Biochemist: How does this starting design, a 64-residue minibinder, sit on a PA14 domain-containing protein from Pelomonas sp. Root1237?

Target: MKVDQLIGFPGLDMNEWFGLDIRFTVNMPQDLTMDLMLLSDDGAILTIDDVEVINNDGIHAAYPLMETVKLAKGLRNFRVRYFQGPGYGLALILGWKKPDGKDYQYIPRRLLGRPPAAAAAAAASAPQ

Starting binder: MKLRRIKLESERLPPEVKLFYRDKNGKKRIIFMLYDPDTNEVVVSEFEEAKELVKKVLKLLEGI

In silico complex, binder last:
């Protein structure tokens, strides 16, 4: 762990600004190999089905990291952890493309789904 | 804990999100942000004290 990450890492000291834990499913229509891109300012980490795929962690300006992964058909559990330490810039972009594709694109919204725990939390907030 | 519902202008936030921050007194806080597709609203805990941070986070989440 870099000293800058320690200073800005959520829960470690008073320099913490904020962090996000983002969970969703991606419904893969078939087994596909995909190039993934995670652009962040400051740090972000992408895990898929509990496997770390991209580690763009640390205190830094916006830049992307890329990785090629094989995604099996069906619901894939995506998790993006993000933090913003010191400074005023912030960015978080997740994109994908096929390996022979030209440009990264947002994952189509029709493929995204809520985890079951999110539905339970929404139900608990309903008025009585 | 208080819950607030925020109506969205776009249907771009399906994820379950936990927002971690420290308030002005240094106390750790967690805001739960849950998108309700039936109403196109985000359910947000403890919204009032972190209103501006929640606005920044909602904008940031458009990149997902």
């Amino acid at each position: 762990m870099k000293v800058d990450q320690l200073i800005g890492f959520p829960g470690l000291d008073m320099n913490e600004w904020f962090g996000l834990d983002i969970r969703f499913t991606v419904n893969m229509p078939q087994d596909l190999t995909m190039d993934l891109m995670l652009l962040s300012d400051d740090g972000a980490i992408l895990t898929i089905d509990d496997v770390e795929v991209i580690n763009n962690d640390g205190i830094h300006a916006a830049y992307p990291l890329m990785e090629t992964v094989k995604l099996a058909k069906g619901l894939r559990n995506f998790r993006v952890r993000y933090f913003q330490g010191p400074g005023y810039g912030l960015a978080l972009i997740l994109g994908w493309k096929k390996p022979d594709g030209k440009d990264y694109q947002y994952i189509p919204r029709r493929l995204l789904g809520r985890p079951p725990a999110a539905a339970a939390a929404a139900a608990a907030s309903a008025p009585q | 804990m208080k819950l607030r519902r925020i109506k969205l202008e776009s249907e771009r936030l399906p994820p379950e999100v936990k927002l971690f921050y420290r308030d002005k007194n240094g106390k750790k806080r967690i805001i739960f942000m849950l998108y309700d597709p039936d109403t196109n609203e985000v359910v947000v805990s403890e919204f009032e004290e972190a209103k501006e941070l929640v606005k920044k986070v909602l904008k940031l989440l458009e990149g997902i």

Structural biologist: Its second strand pairs with a target strand, with binder Glu16, Lys18 and Phe20 making backbone hydrogen bonds to target Arg23, Asp21 and Gly19. Binder Val17, Leu19 and the C-terminal helix cover a hydrophobic patch that includes target Phe18, Leu20, Ile22 and Leu92. All structures and binding outcomes here are computed, without experimental backing.

Biochemist: With that as the baseline, does the binder substitution p.Phe20Tyr hurt or help binding?

Structural biologist: Neither, by prediction. Tyrosine keeps the backbone hydrogen bond and packing with target Gly19, and its hydroxyl finds no new partner.

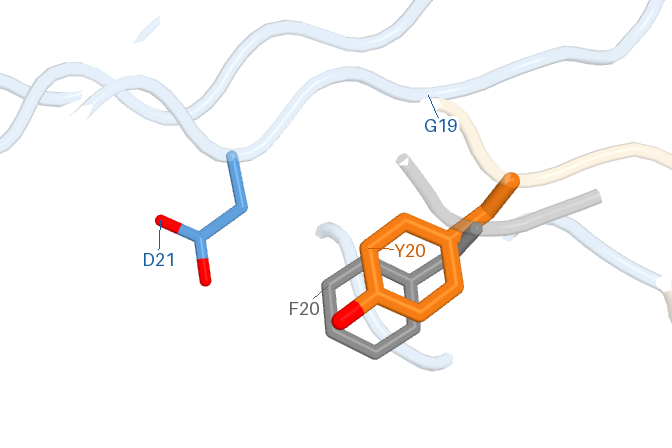
The p.Phe20Tyr site beside target Gly19 and Asp21, with the old side chain gray, the new one orange and target residues blue. Dashes in these pictures mark polar contacts in a single prediction; the text counts only contacts that most of the models share.

Biochemist: How does p.Leu19Tyr affect the bound state?

Structural biologist: The modelled bound state is greatly destabilised. Leucine rests against target Phe18 and Leu20, whereas the mutant cannot be placed with confidence. A larger ring with a polar tip probably fits this hydrophobic spot poorly.

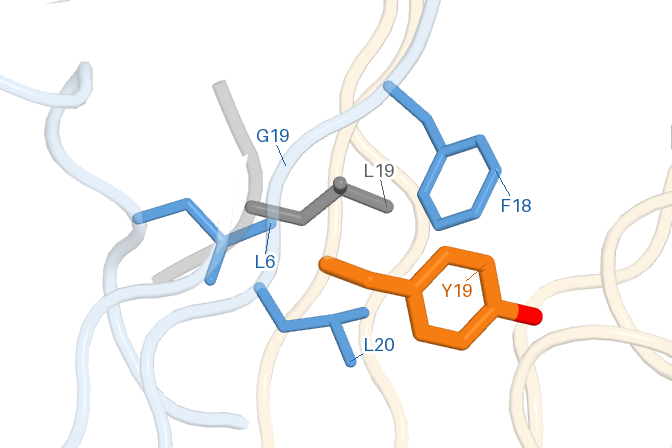
The p.Leu19Tyr site with target Phe18, Gly19 and Leu20.

Biochemist: Will the p.Arg22Tyr mutant bind worse?

Structural biologist: No, about equally in the prediction. Arginine only grazes the target around Met14. Tyrosine hydrogen-bonds to the backbone of target Ile7 and leans on Pro10, but these peripheral contacts bring no clear benefit, so the baseline stands.

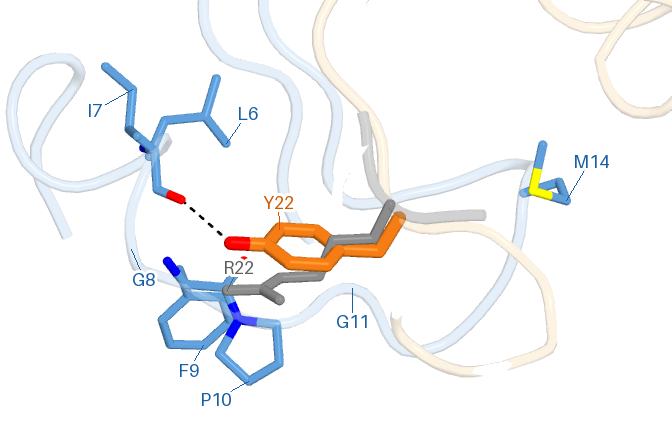
The p.Arg22Tyr site with target Ile7, Pro10 and Met14.

Biochemist: Would p.Pro15Asp + p.Phe32Tyr + p.Asp38Glu be preferred over the baseline?

Structural biologist: Yes, it is predicted to bind better and becomes the baseline. Proline lay against target Phe24. Aspartate keeps that contact and adds a backbone hydrogen bond with target Arg23, a bond to the Thr25 backbone and a salt bridge with Arg114. Unlike proline, it has a backbone NH, which may help extend the strand pairing. Binder positions 32 and 38 make no lasting target contact before or after, so Asp15 is the plausible contributor, though the three changed together.

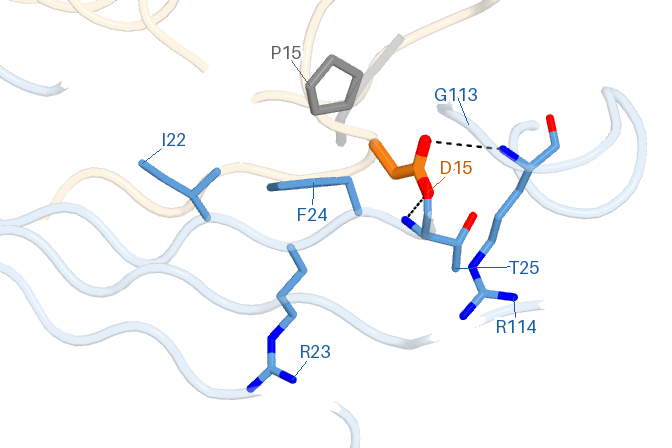
The p.Pro15Asp site with target Arg23, Phe24, Thr25 and Arg114.

Biochemist: Does p.Phe20Tyr + p.Tyr35Lys + p.Gly63His lose or gain affinity?

Structural biologist: It loses predicted affinity. Binder Tyr20 keeps the old contacts. Lys35, replacing a tyrosine with no stable contact in this baseline, bonds through its backbone to target Arg114 but brings positive charge near Arg109. His63 keeps glycine's backbone bond with target Leu94 and adds contacts with Ile93 and Tyr106. Meanwhile, binder Asp15 loses target Arg23 and Phe24. Repulsion or crowding could be responsible.

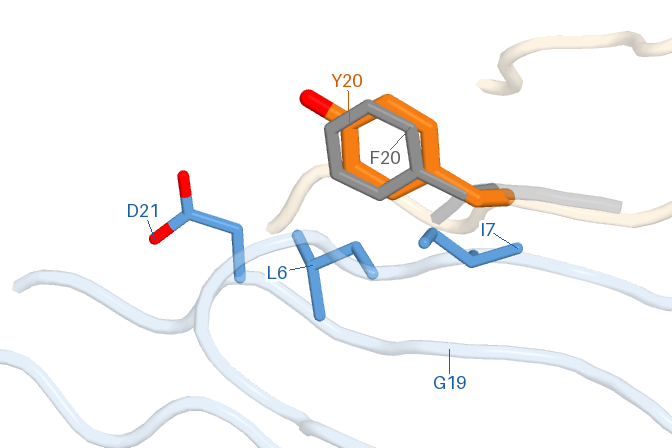
The p.Phe20Tyr site with target Gly19 and Asp21.

Biochemist: Does p.Asp15Ile + p.Arg22Lys + p.Glu62Ala hurt or help?

Structural biologist: It hurts predicted binding badly. Isoleucine still touches target Phe24, but aspartate's hydrogen bonds and salt bridge are gone and the binder shifts. Binder positions 22 and 62 only brush the target either way, so I suspect position 15, without being able to isolate it.

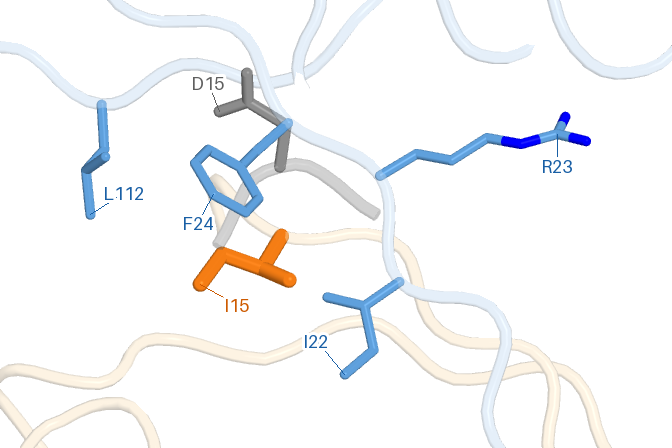
The p.Asp15Ile site with target Ile22, Arg23 and Phe24, the old binder laid onto the new pose.

Biochemist: What does p.Glu16Trp + p.Lys18His + p.Tyr35Leu do to the bound state?

Structural biologist: It is strongly destabilised in the model. Binder positions 16 and 18 keep their strand pairing, tryptophan adds packing on target Arg23 and Pro115, and Leu35 makes a backbone bond to target Arg114. However, binder Asp15 again loses target Arg23 and Phe24. Bulk next door may disturb it, but no single substitution can be blamed.

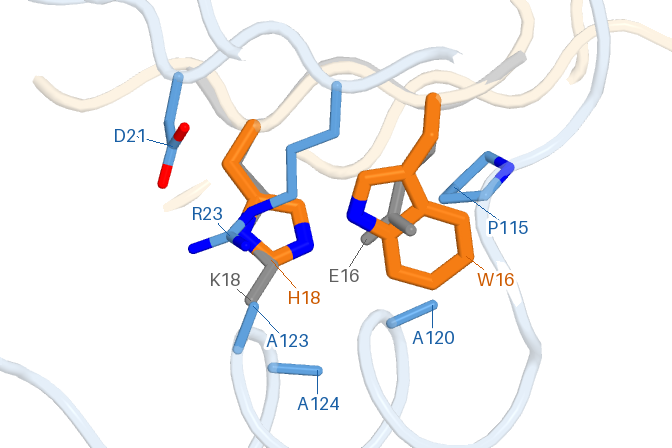
The p.Glu16Trp and p.Lys18His sites with target Asp21, Arg23 and Pro115, the old binder laid onto the new pose.

Biochemist: Is p.Leu19Val going to bind worse?

Structural biologist: No, predicted binding is about equal, and leucine stays. Valine loses target Phe18 but still reaches Leu20. This position apparently accepts a smaller aliphatic side chain much more readily than tyrosine.

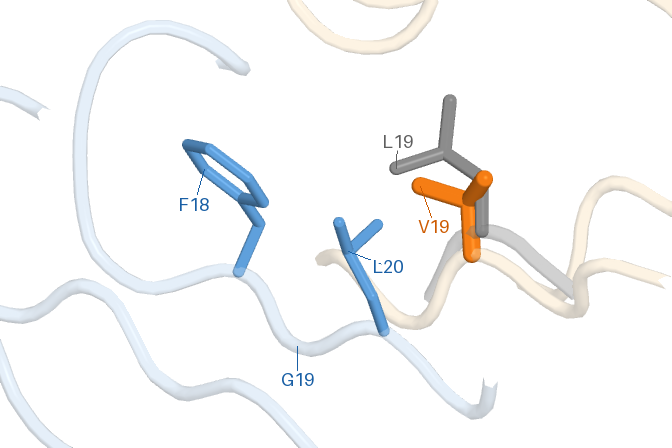
The p.Leu19Val site with target Phe18, Gly19 and Leu20.

Biochemist: Would p.Glu46Asp be preferred for engaging the target?

Structural biologist: Yes, it is expected to bind better and joins the baseline. Neither acid in this binder loop touches the target consistently, so the contacts do not explain the gain.

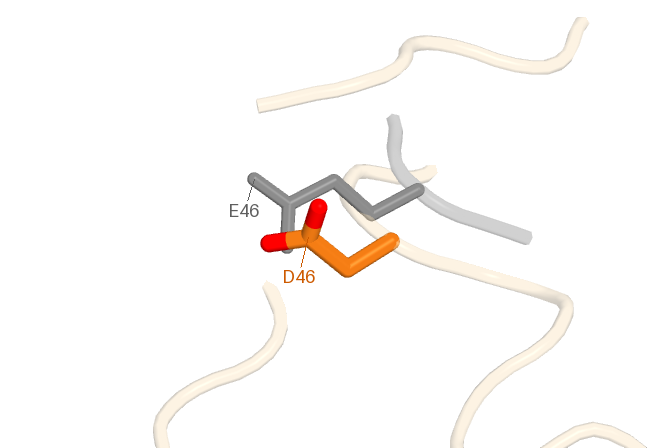
The p.Glu46Asp site, with no target residue close enough to be drawn.

Biochemist: Does p.Arg12Phe lose or gain affinity?

Structural biologist: The prediction shows neither gain nor loss. Arginine's packing on target Tyr106 gives way to a backbone bond to Arg114. Binder Leu13 picks up target Phe24 and Arg109, while binder Pro14 lets go of Phe24. The loop seems to trade comparable contacts, and arginine stays.

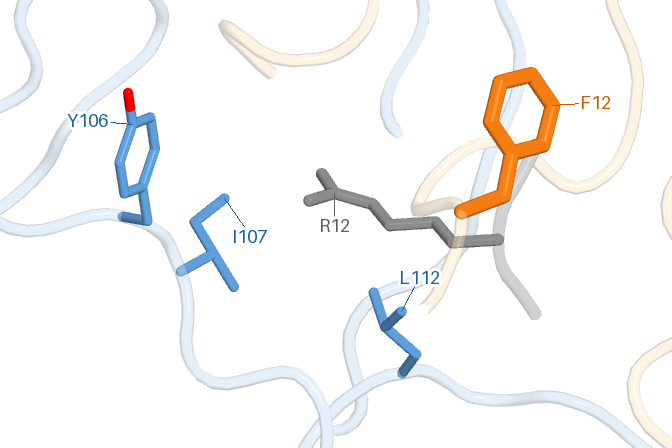
The p.Arg12Phe site with target Tyr106, Ile107 and Leu112.

Biochemist: Does p.Lys56Leu hurt or help?

Structural biologist: Neither, as modelled, so lysine is kept. Both side chains lie against target Leu90, and leucine also reaches Phe9. Lysine's hydrocarbon stem may already supply the packing that matters here.

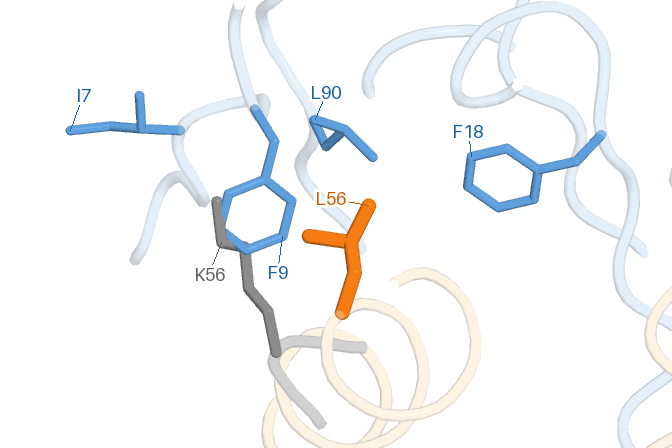
The p.Lys56Leu site with target Phe9, Phe18 and Leu90.

Biochemist: How would you characterise the impact of p.Asp15Lys?

Structural biologist: The predicted bound state is destabilised. Lysine touches target Ile22 and Phe24 but lacks aspartate's bonds to Arg23 and Thr25. The binder shifts, and its Pro14 leaves target Ile22 and Phe24. A long cation seems a poor replacement for a short hydrogen-bond acceptor among the target's arginines.

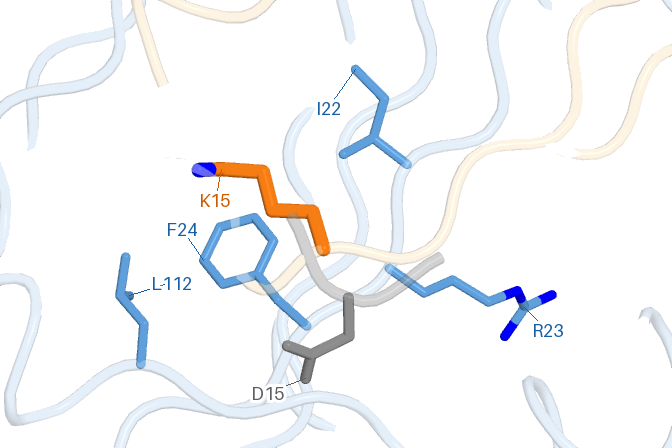
The p.Asp15Lys site with target Ile22, Arg23 and Phe24, the old binder laid onto the new pose.

Biochemist: Will p.Gly63Tyr bind worse?

Structural biologist: Yes, it is predicted to bind worse. The backbone bond with target Leu94 survives and the ring adds packing on Ile93 and Tyr106, so lost contacts are no explanation. As with the histidine mutant, a ring may be awkward where the helix end approaches the target backbone so closely.

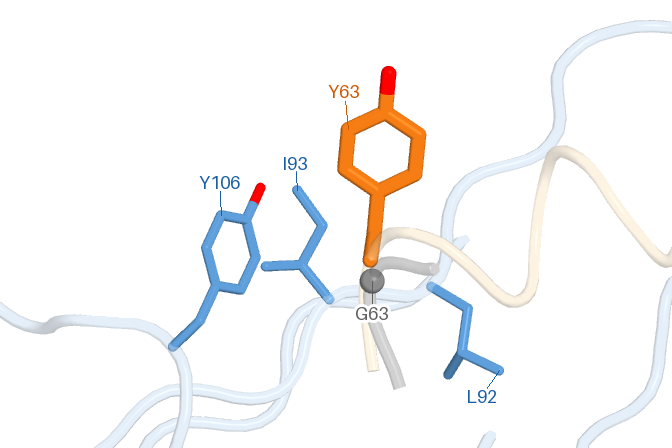
The p.Gly63Tyr site with target Leu92, Ile93 and Tyr106.

Biochemist: Would p.Leu13Phe be preferred over the baseline?

Structural biologist: Yes, its predicted binding is better, and it is carried forward. Neither side chain makes a persistent target contact, but binder Asp15 gains another hydrogen bond to target Thr25. Phenylalanine may settle the loop leading into the strand, though that is an inference.

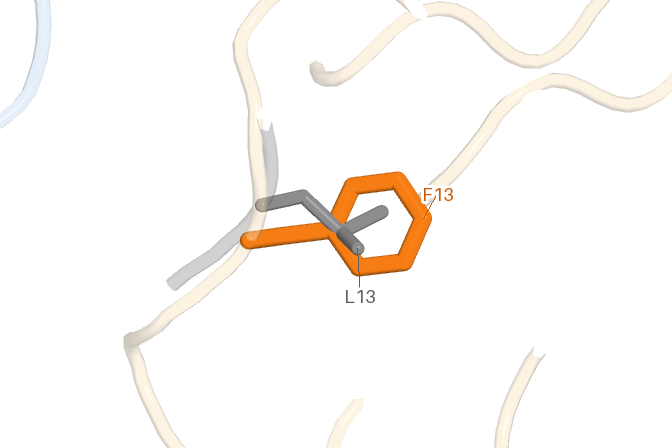
The p.Leu13Phe site, with no target residue close enough to be drawn.

Biochemist: Does p.Asp15Arg lose or gain affinity?

Structural biologist: It loses affinity in the prediction. Arginine spreads over target Phe24, Leu112, Gly113 and Arg114, but gives up the bonds to Arg23 and Thr25. As with lysine and isoleucine, packing appears unable to replace those hydrogen bonds.

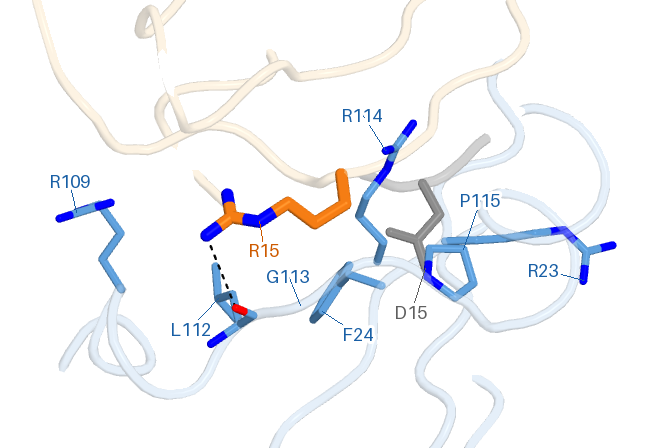
The p.Asp15Arg site with target Arg23, Phe24, Leu112 and Arg114.

Biochemist: Does p.Arg12Tyr + p.Glu52Phe + p.Val57Leu hurt or help?

Structural biologist: It hurts considerably, by prediction. Binder Tyr12 keeps target Leu112 and reaches Arg109, but loses arginine's contact with Tyr106 and its bond to the Ile107 backbone. Binder Leu57 keeps target Leu20 but swaps Phe18 for Phe9, while position 52 stays off the interface. Phenylalanine was tolerated at position 12 in an earlier baseline, so extra bulk at 57 is a suspect, though unproven.

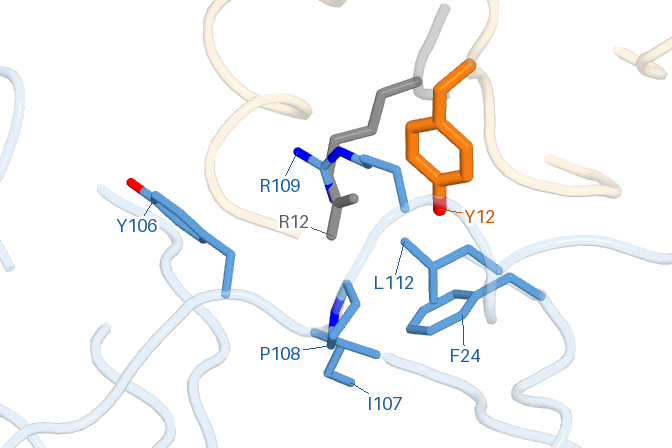
The p.Arg12Tyr site with target Tyr106, Ile107, Arg109 and Leu112.

Biochemist: Which design comes out best overall?

Structural biologist: The one carrying p.Leu13Phe + p.Pro15Asp + p.Phe32Tyr + p.Asp38Glu + p.Glu46Asp. It is predicted to bind far better than the start, with a confidently modelled interface.

Its sequence: MKLRRIKLESERFPDEVKLFYRDKNGKKRIIYMLYDPETNEVVVSDFEEAKELVKKVLKLLEGI

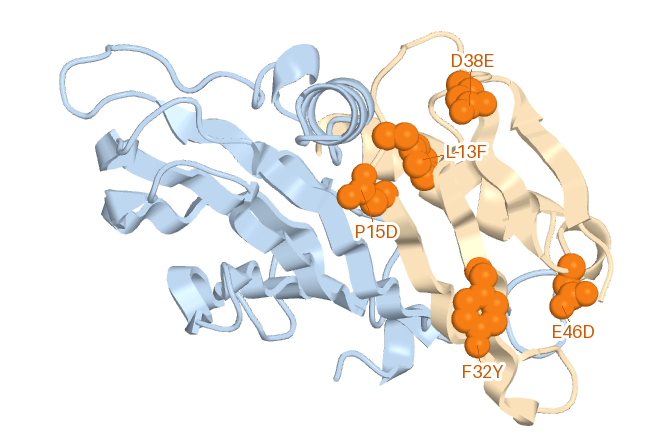
The whole final complex, with the target pale blue, the binder pale orange and side chains that differ from the start as orange spheres.

Biochemist: So what does this target want from a binder?

Structural biologist: The predictions favor backbone pairing of binder residues 15 to 20 along target Gly19 to Thr25. Position 15 does best with aspartate, hydrogen-bonded to target Arg23 and Thr25; its salt bridge does not persist in the final model. Aliphatic side chains at binder positions 17, 19, 53, 57, 60, 61 and 64 cover the hydrophobic face around target Phe18, Leu20, Ile22, Phe24 and Leu92, with binder Gly63 lying close against target Leu94. Binder Phe13 and Asp46 are favored without direct contact, while positions 12, 20, 22 and 56 each tolerate an alternative.

The predictions argue against tyrosine at binder position 19, a positive charge at 15, a ring at 63 and, less certainly, isoleucine at 15 or added bulk at 16 and 57. Extra packing at the rim does not by itself improve predicted binding, so preserving the strand's hydrogen bonds and the fit of the hydrophobic face comes first.